Target, a TlpA family protein disulfide reductase from Burkholderiales: MGAAWAWWRLQPHAAEAAHQGGGVFFDLAFETPAGEVLAAADFRGQPLLLNFWATWCPPCIAELPLLNAFFAEQRARGWQVLGLAVDQTPAVRRFLERSPVDFPIGMAGLKGTDLSRSLGNLAGGLPFTVVFSADGRVVHRKMGQIKPEDLRDWVAKPG

Starting binder, a 64-residue minibinder: SDEEEFYKALEEMEENGDDIYEIYEYAQKALQKALDKEDYEKAEKLMNVMGKFFEEYYEKNYDQ

Co-folded model of the target and the binder:
Amino acid sequence: MGAAWAWWRLQPHAAEAAHQGGGVFFDLAFETPAGEVLAAADFRGQPLLLNFWATWCPPCIAELPLLNAFFAEQRARGWQVLGLAVDQTPAVRRFLERSPVDFPIGMAGLKGTDLSRSLGNLAGGLPFTVVFSADGRVVHRKMGQIKPEDLRDWVAKPG
Amino acid sequence: SDEEEFYKALEEMEENGDDIYEIYEYAQKALQKALDKEDYEKAEKLMNVMGKFFEEYYEKNYDQ
Repeated sequence: MGAAWAWWRLQPHAAEAAHQGGGVFFDLAFETPAGEVLAAADFRGQPLLLNFWATWCPPCIAELPLLNAFFAEQRARGWQVLGLAVDQTPAVRRFLERSPVDFPIGMAGLKGTDLSRSLGNLAGGLPFTVVFSADGRVVHRKMGQIKPEDLRDWVAKPG
Repeated sequence: SDEEEFYKALEEMEENGDDIYEIYEYAQKALQKALDKEDYEKAEKLMNVMGKFFEEYYEKNYDQ
């Protein structure tokens, strides 16, 4: 029973469905750095910017202020931001104590690399960003560091 | 150990004047090789070394 459920997550059909529809993502749950449950289903119904990052990823850290400003500016229009850390909980807790963000953070750990690939991160690197429309479709992807023009474009084309 | 060798490679890059993004690109390639081989034990060890190195890098270069 244990290994079989992990195997189905790597099936081409699951990756293709997540790449095109994103529906499998919203069935997942994560833990916050504090150990609380963070259900992806709670992000249904409004646009979501999903950012894969890590404390060991310099370009990820460099873009966090831009993402935090985006969240502050766009939350009243319904935009959500979720950071998924491909990292270990103690490192993320130490980092966030010194450099907090206002948007939610979930712990993805090593499985976060597999999840990012299932969402279309075929190169496998960080940072990686996915934008879901309000109805849960993947409408944009960005491999590499986000620029302000990316965010402007995504707000203009929310799907 | 492989972990010690990996850490030393990153230290050598820093000592040779490579910037932090060049060091990251090297480290990320090594991590991606382990993941491509589904060697998750090695991938976790490399990630731990990267975490230690970059946390120390930031403490040395940005905490004064």

The site centered on the target's W56, C57, P58 and P59, where a loop runs into a helix. Around them lay the target's loop residues T55, V86–Q88 and A123–L126, and helical residues including I61, R94, F95, R98, L110, T113 and R117. The binder faced this surface with its second and third helices. All structures and outcomes here are predictions from a structural model, and none was verified by measurement.

The first variant carried I20→V, and I'd call it neutral for predicted binding. In the binder's second helix, valine rested against target P58 as isoleucine had, so one carbon fewer seemed tolerable. Elsewhere, binder Q32 reached target G124, while binder E55 lost its salt bridge to target R98 and binder Y58 left target I61. The starting sequence remained the best design so far.

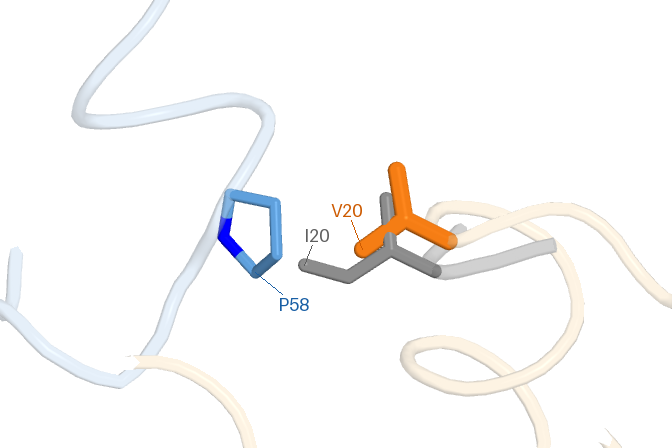
I20→V beside target P58, with the old side chain in gray, the new one in orange and target residues in blue. Only one of the repeated predictions is pictured each time, with dashes for its possible hydrogen bonds; a bond that most other predictions lack is treated as absent in the text.

M47→R, compared with the best design so far, came out far worse in predicted binding. Methionine, in the binder's third helix, had lain against target W56. With arginine, the model could not place the binder reliably. A likely cause was the cost of burying a charge where a nonpolar chain had covered the tryptophan. M47 stayed.

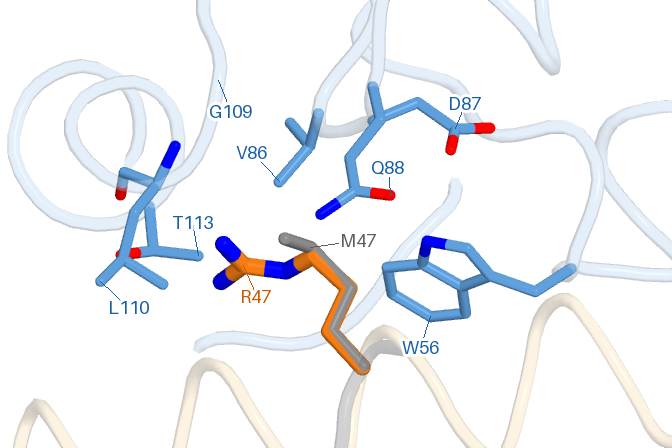
M47→R, laid onto the earlier design's pose, with target W56, V86, D87, Q88 and L110.

For Y24→V together with Y40→M, the call was that predicted binding went down. Binder Y24, in the second helix, had spanned target W56, C57, P58 and P59 and hydrogen-bonded to the backbone of target L126. Valine reached only P58. In the third helix, M40 kept the tyrosine's contact with target L110 and added K111. Binder Q28 traded its own bond to L126 for contact with W56, and smaller shifts appeared nearby. I suspected the lost ring at 24, though the pairing left that unresolved. Neither mutation was kept.

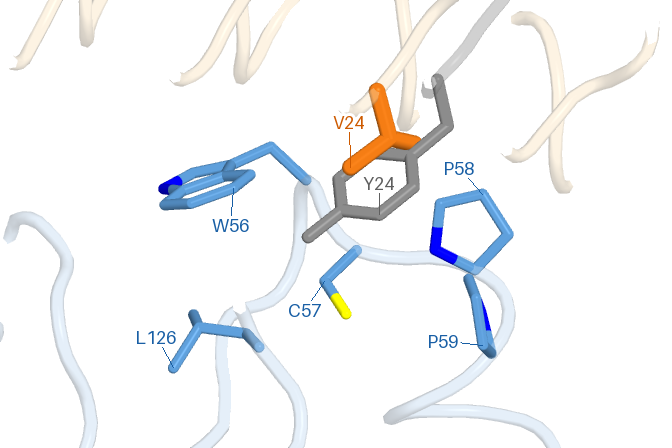
Y24→V with target W56, C57, P58, P59 and L126.

Against the target, the F54→A variant was predicted to perform worse than the best design so far. From the binder's third helix, phenylalanine had touched both W56 and P58 on the target, whereas alanine held no lasting contact. A methyl group was presumably too small to cover those rings, and F54 was retained.

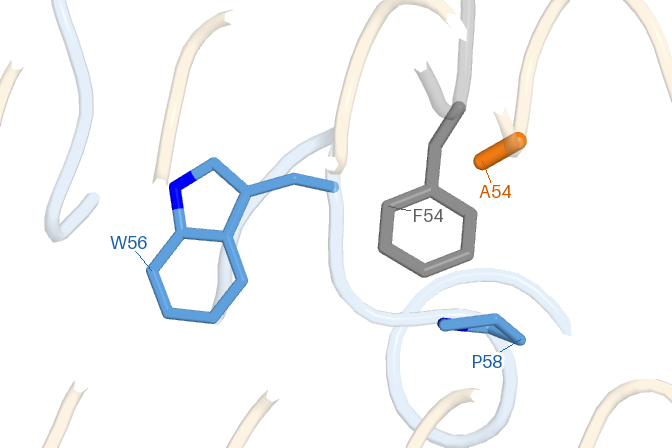
F54→A with target W56 and P58.

Computationally, the binder carrying Y58→F bound comparably to the best design so far. Tyrosine, late in the third helix, had leaned on target I61. Phenylalanine made no persistent contact, and binder F54 also drifted off target W56. The unchanged outcome suggested that the tyrosine's contact had been worth little. The mutation was not adopted.

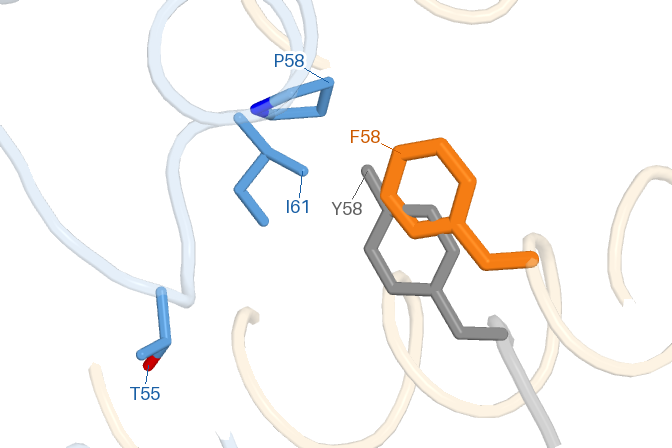
Y58→F with target T55, P58 and I61.

Where M50→V was made, the binder's predicted affinity slipped. Both side chains met target W56 from the third helix, but the variant lost the hydrogen bond from binder Q28 to target L126, the salt bridge from binder E55 to target R98, and the contact of binder Y58 with target I61. Valine is short, branched and less comfortable in a helix, so it may have altered how the binder sat. M50 stayed.

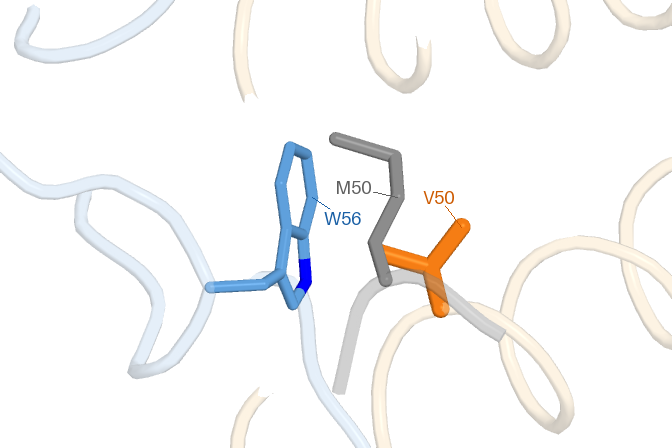
M50→V with target W56.

Next came M50→Q, which I'd call a loser for predicted binding. The methionine's contact with target W56 gave way to a complex with no dependable arrangement. Glutamine has about the reach of methionine but ends in a polar amide. Taken with the valine result, this suggested that the position needed both length and nonpolar character. The variant was set aside.

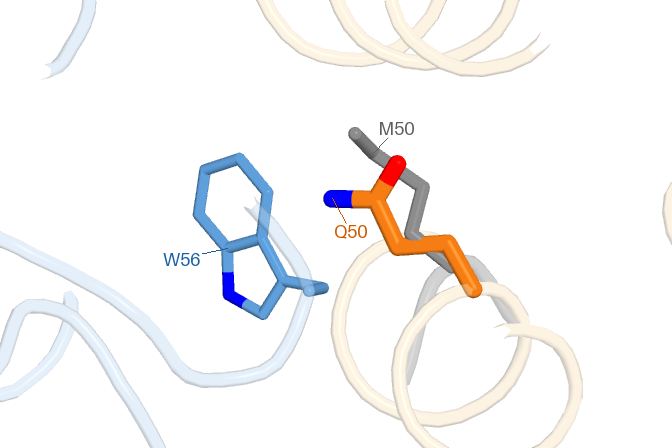
M50→Q with target W56.

Y24→V paired with G51→L was computed to bind far worse than the best design so far. Binder Y24 had covered target W56 through P59, and G51, in the third helix, had only grazed W56. The variant found no convincing placement. Leucine may have crowded the tryptophan while valine left a gap nearby, but neither mutation was tested alone. Both were discarded.

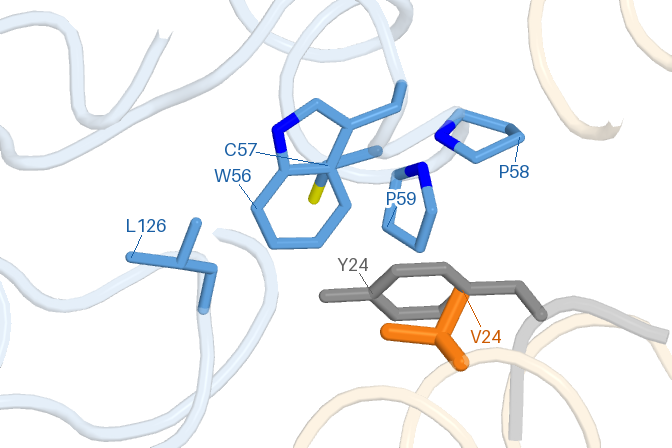
Y24→V, from the variant also carrying G51→L, with target W56, C57, P58, P59 and L126.

The call for Y24→R with Y40→P was that predicted binding fell sharply. The binder's tyrosines had contacted target W56 through P59 and target L110, respectively, and without them the docking was uncertain. Arginine would bring charge to a largely nonpolar patch, and proline could disturb the start of the third helix. Either might have been responsible, and neither was kept.

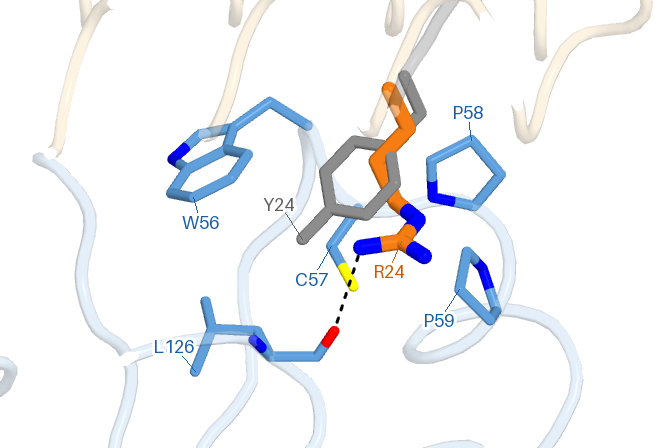
Y24→R, from the variant also carrying Y40→P, with target W56, C57, P58, P59 and L126.

The M47→E variant performed far worse in the model than the best design so far. Where methionine had met target W56, glutamate left the binder without a well-defined position. Nearby target D87 might have repelled it, but arginine had fared badly too, so the simpler inference was that this spot rejected charge of either sign. M47 again stayed.

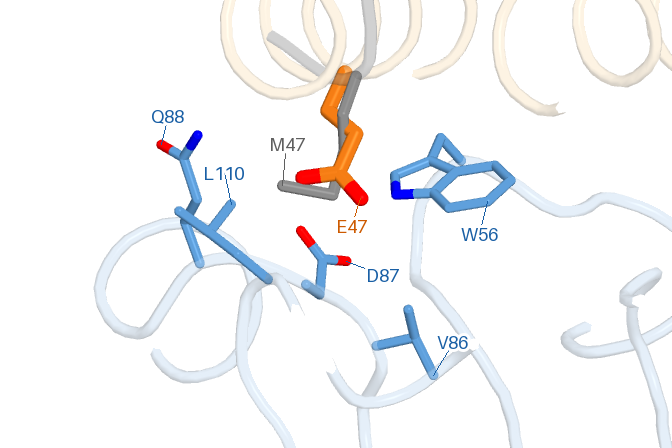
M47→E with target W56, V86, D87, Q88 and L110.

Computationally, the binder carrying Y58→R bound more favorably than the best design so far. In place of the tyrosine's contact with target I61, arginine made a hydrogen bond to the backbone of target T55. Its long, flexible chain ends in hydrogen-bond donors, which plausibly let it reach a backbone carbonyl that neither aromatic residue had engaged. This variant became the best design so far.

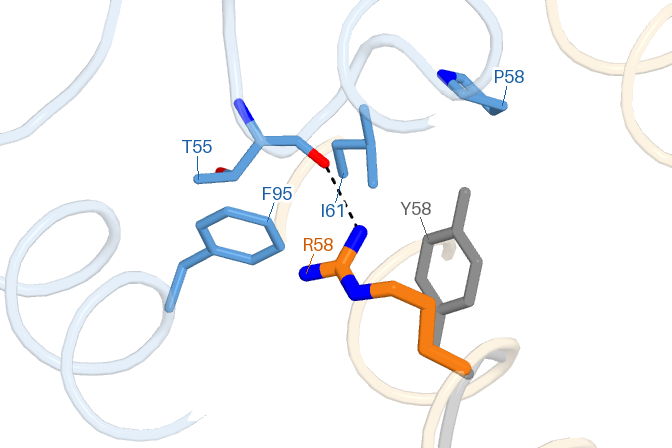
Y58→R with target T55, P58, I61 and F95.

When R58→G was made in that design, expected affinity dropped. The bond to target T55 disappeared, and glycine offered no stable contact in return. This supported a useful role for the arginine side chain, although glycine could also have loosened the helix. R58 was carried forward.

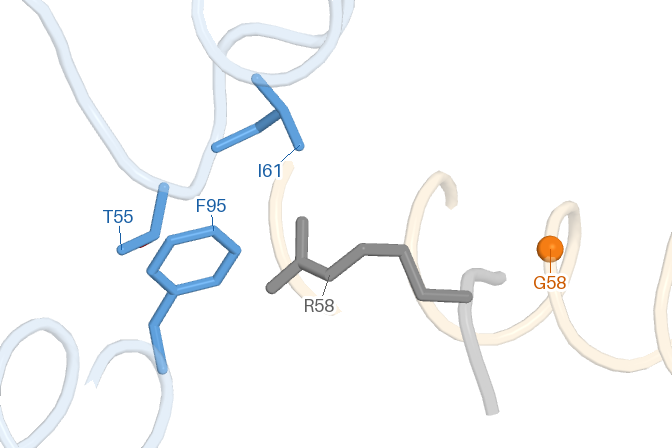
R58→G with target T55, I61 and F95.

I'd call M50→A combined with F54→I a heavy loser for predicted binding. Binder A50 no longer reached target W56, while I54 still touched target W56 and P58, as phenylalanine had. The gap at 50 fitted the earlier results there, but isoleucine may also have matched the target's rings less well than a flat aromatic. The loss could not be divided between them, and both were dropped.

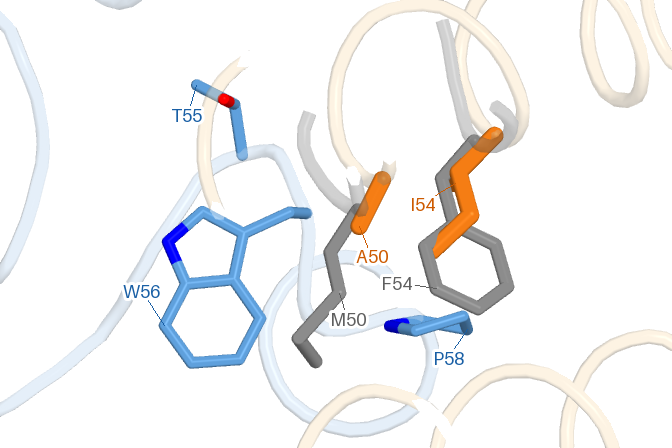
M50→A and F54→I with target T55, W56 and P58.

Y24→L, set against the best design so far, was worse in predicted binding. Leucine still contacted target W56, C57, P58 and P59, but could not make the tyrosine's hydrogen bond to target L126. Binder Y21 came off target P58, while binder Q28 gained target W56 and binder M47 gained target V86 and D87. Touching the same residues was evidently not enough, perhaps because a broad ring fitted the tryptophan and prolines more closely. Y24 stayed.

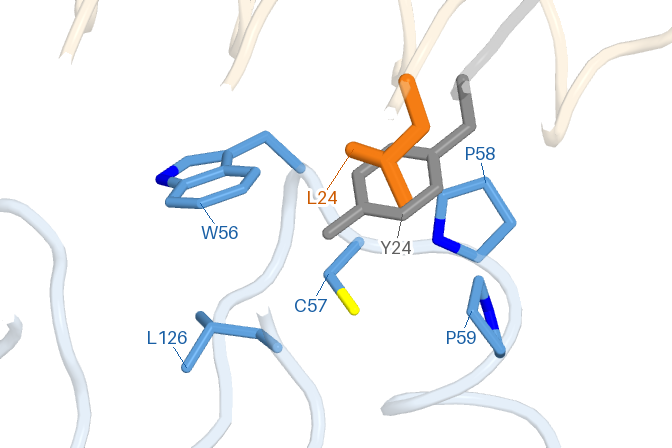
Y24→L with target W56, C57, P58, P59 and L126.

For Y21→H, the call on predicted binding was down. Tyrosine, in the binder's second helix, had lain over target P58 and P59, and histidine kept hold of neither. Proline rings pack well against aromatic faces, and the smaller, more polar imidazole was probably a poor substitute. Y21 was retained.

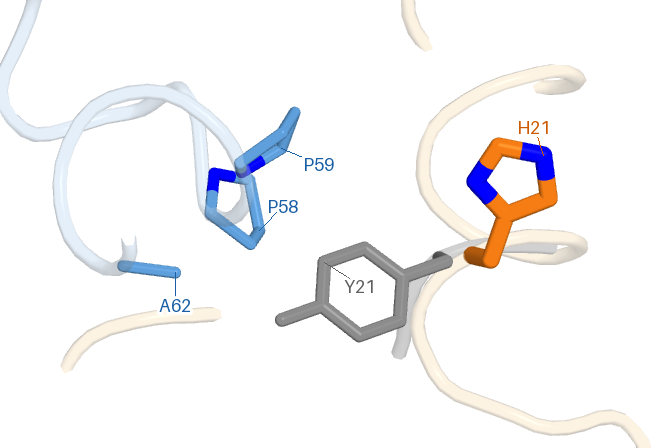
Y21→H with target P58, P59 and A62.

Against the target, the N48→G variant was predicted to perform far better than the best design so far. Position 48, in the binder's third helix, only brushed target Q88 before and after, so its own contacts did not explain the gain. Binder L35 and A43 now met target L110, and binder E44 formed a backbone hydrogen bond with target Q88, although binder D36 lost its salt bridge to target R117. Removing the side chain may have let the helix settle closer. This became the best design so far, carrying G48 and R58.

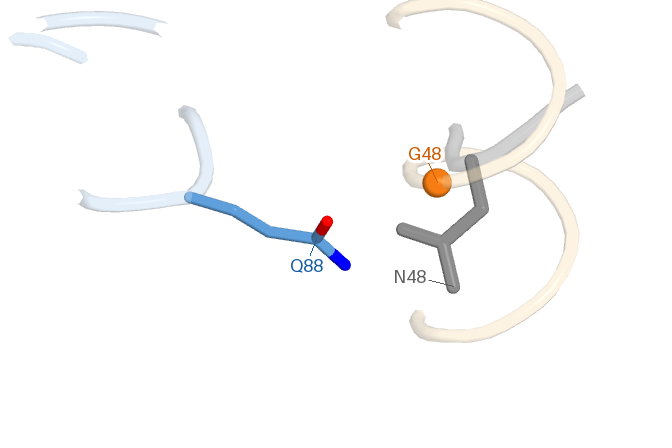
N48→G with target Q88.

In the model, the binder carrying M47→L bound about as well as the best design so far. Methionine by then contacted target W56, V86, D87 and L110, and leucine exchanged V86 for Q88 while keeping the rest. Given the results with arginine and glutamate, nonpolar bulk seemed to matter more here than exact shape. With no clear gain, M47 stayed.

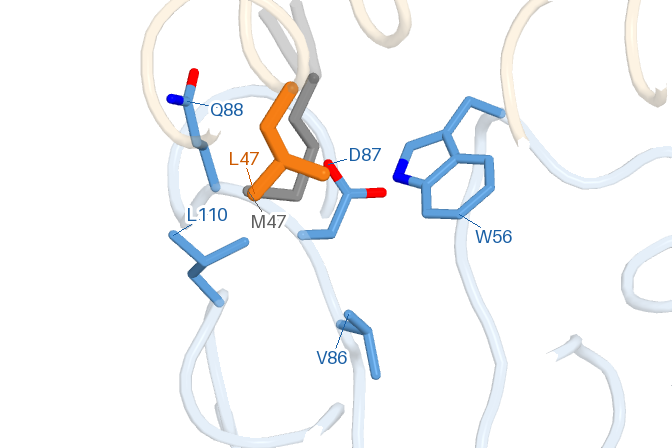
M47→L with target W56, V86, D87, Q88 and L110.

Where Y24→F and Q32→L were made together, predicted affinity climbed. Binder F24 kept the ring's contacts with target W56 through P59 but gave up the hydrogen bond to target L126. Also in the second helix, L32 settled against target G124, which glutamine had scarcely reached. Binder Q28 gained target W56, and the salt bridge between binder D36 and target R117 returned. Glycine leaves its backbone exposed, which could suit an incoming leucine. Neither mutation could be credited alone, but the hydroxyl at 24 was dispensable in this combination. Both were kept.

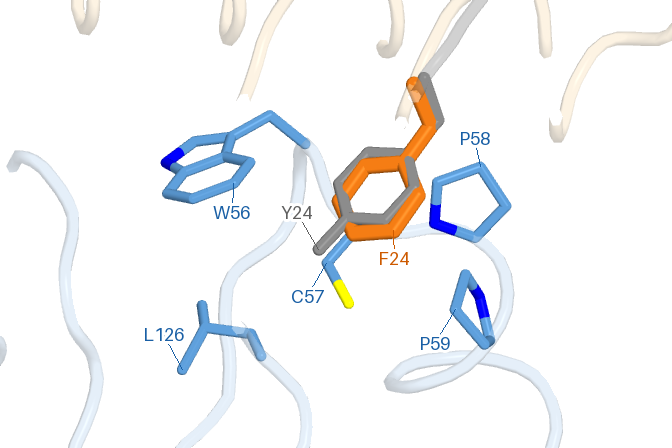
Y24→F, from the variant also carrying Q32→L, with target W56, C57, P58, P59 and L126.

That variant was the best overall, combining Y24→F, Q32→L, N48→G and Y58→R. It was predicted to bind far better than the start, with a confidently modelled interface.

Final binder: SDEEEFYKALEEMEENGDDIYEIFEYAQKALLKALDKEDYEKAEKLMGVMGKFFEEYREKNYDQ

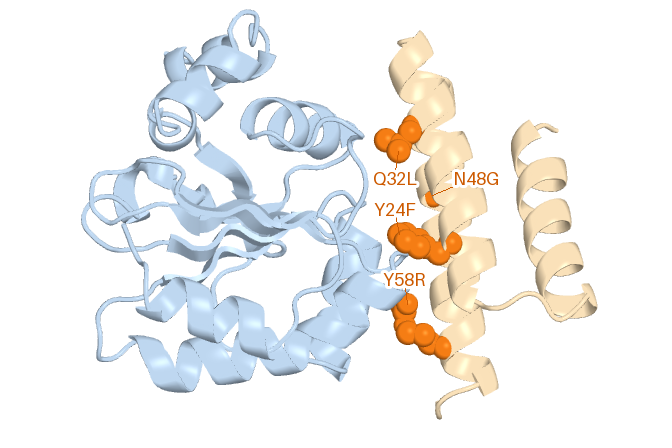
The whole final complex, with the target in pale blue, the binder in pale orange and the side chains that differ from the start as orange spheres.

Overall, the predictions favored nonpolar cover over the target's W56, C57, P58 and P59. On the binder, that meant an aromatic ring at 24, tyrosine at 21, phenylalanine at 54, methionine at 50, and methionine or leucine at 47. Position 20 accepted isoleucine or valine, and L31 also lay against target W56.

Around that center, they favored glycine at binder position 48, near target Q88, and arginine at 58, which bonded to the backbone of target T55 and in the final model also rested on target I61 and F95. Leucine at 32, against target G124, was favored as part of a pair with F24. The final model also had binder Q28 bonded to target L126, binder L35, A43 and E44 against target L110, and binder D36, E55 and E59 paired with target R117, R94 and R98, respectively, though none of these binder residues was varied.

The predictions argued against charge at binder position 47, short or polar side chains at 50, histidine at 21, alanine at 54, glycine at 58 and loss of the ring at 24. Leucine at 51 and proline at 40 were also suspect, although each appeared only alongside another mutation.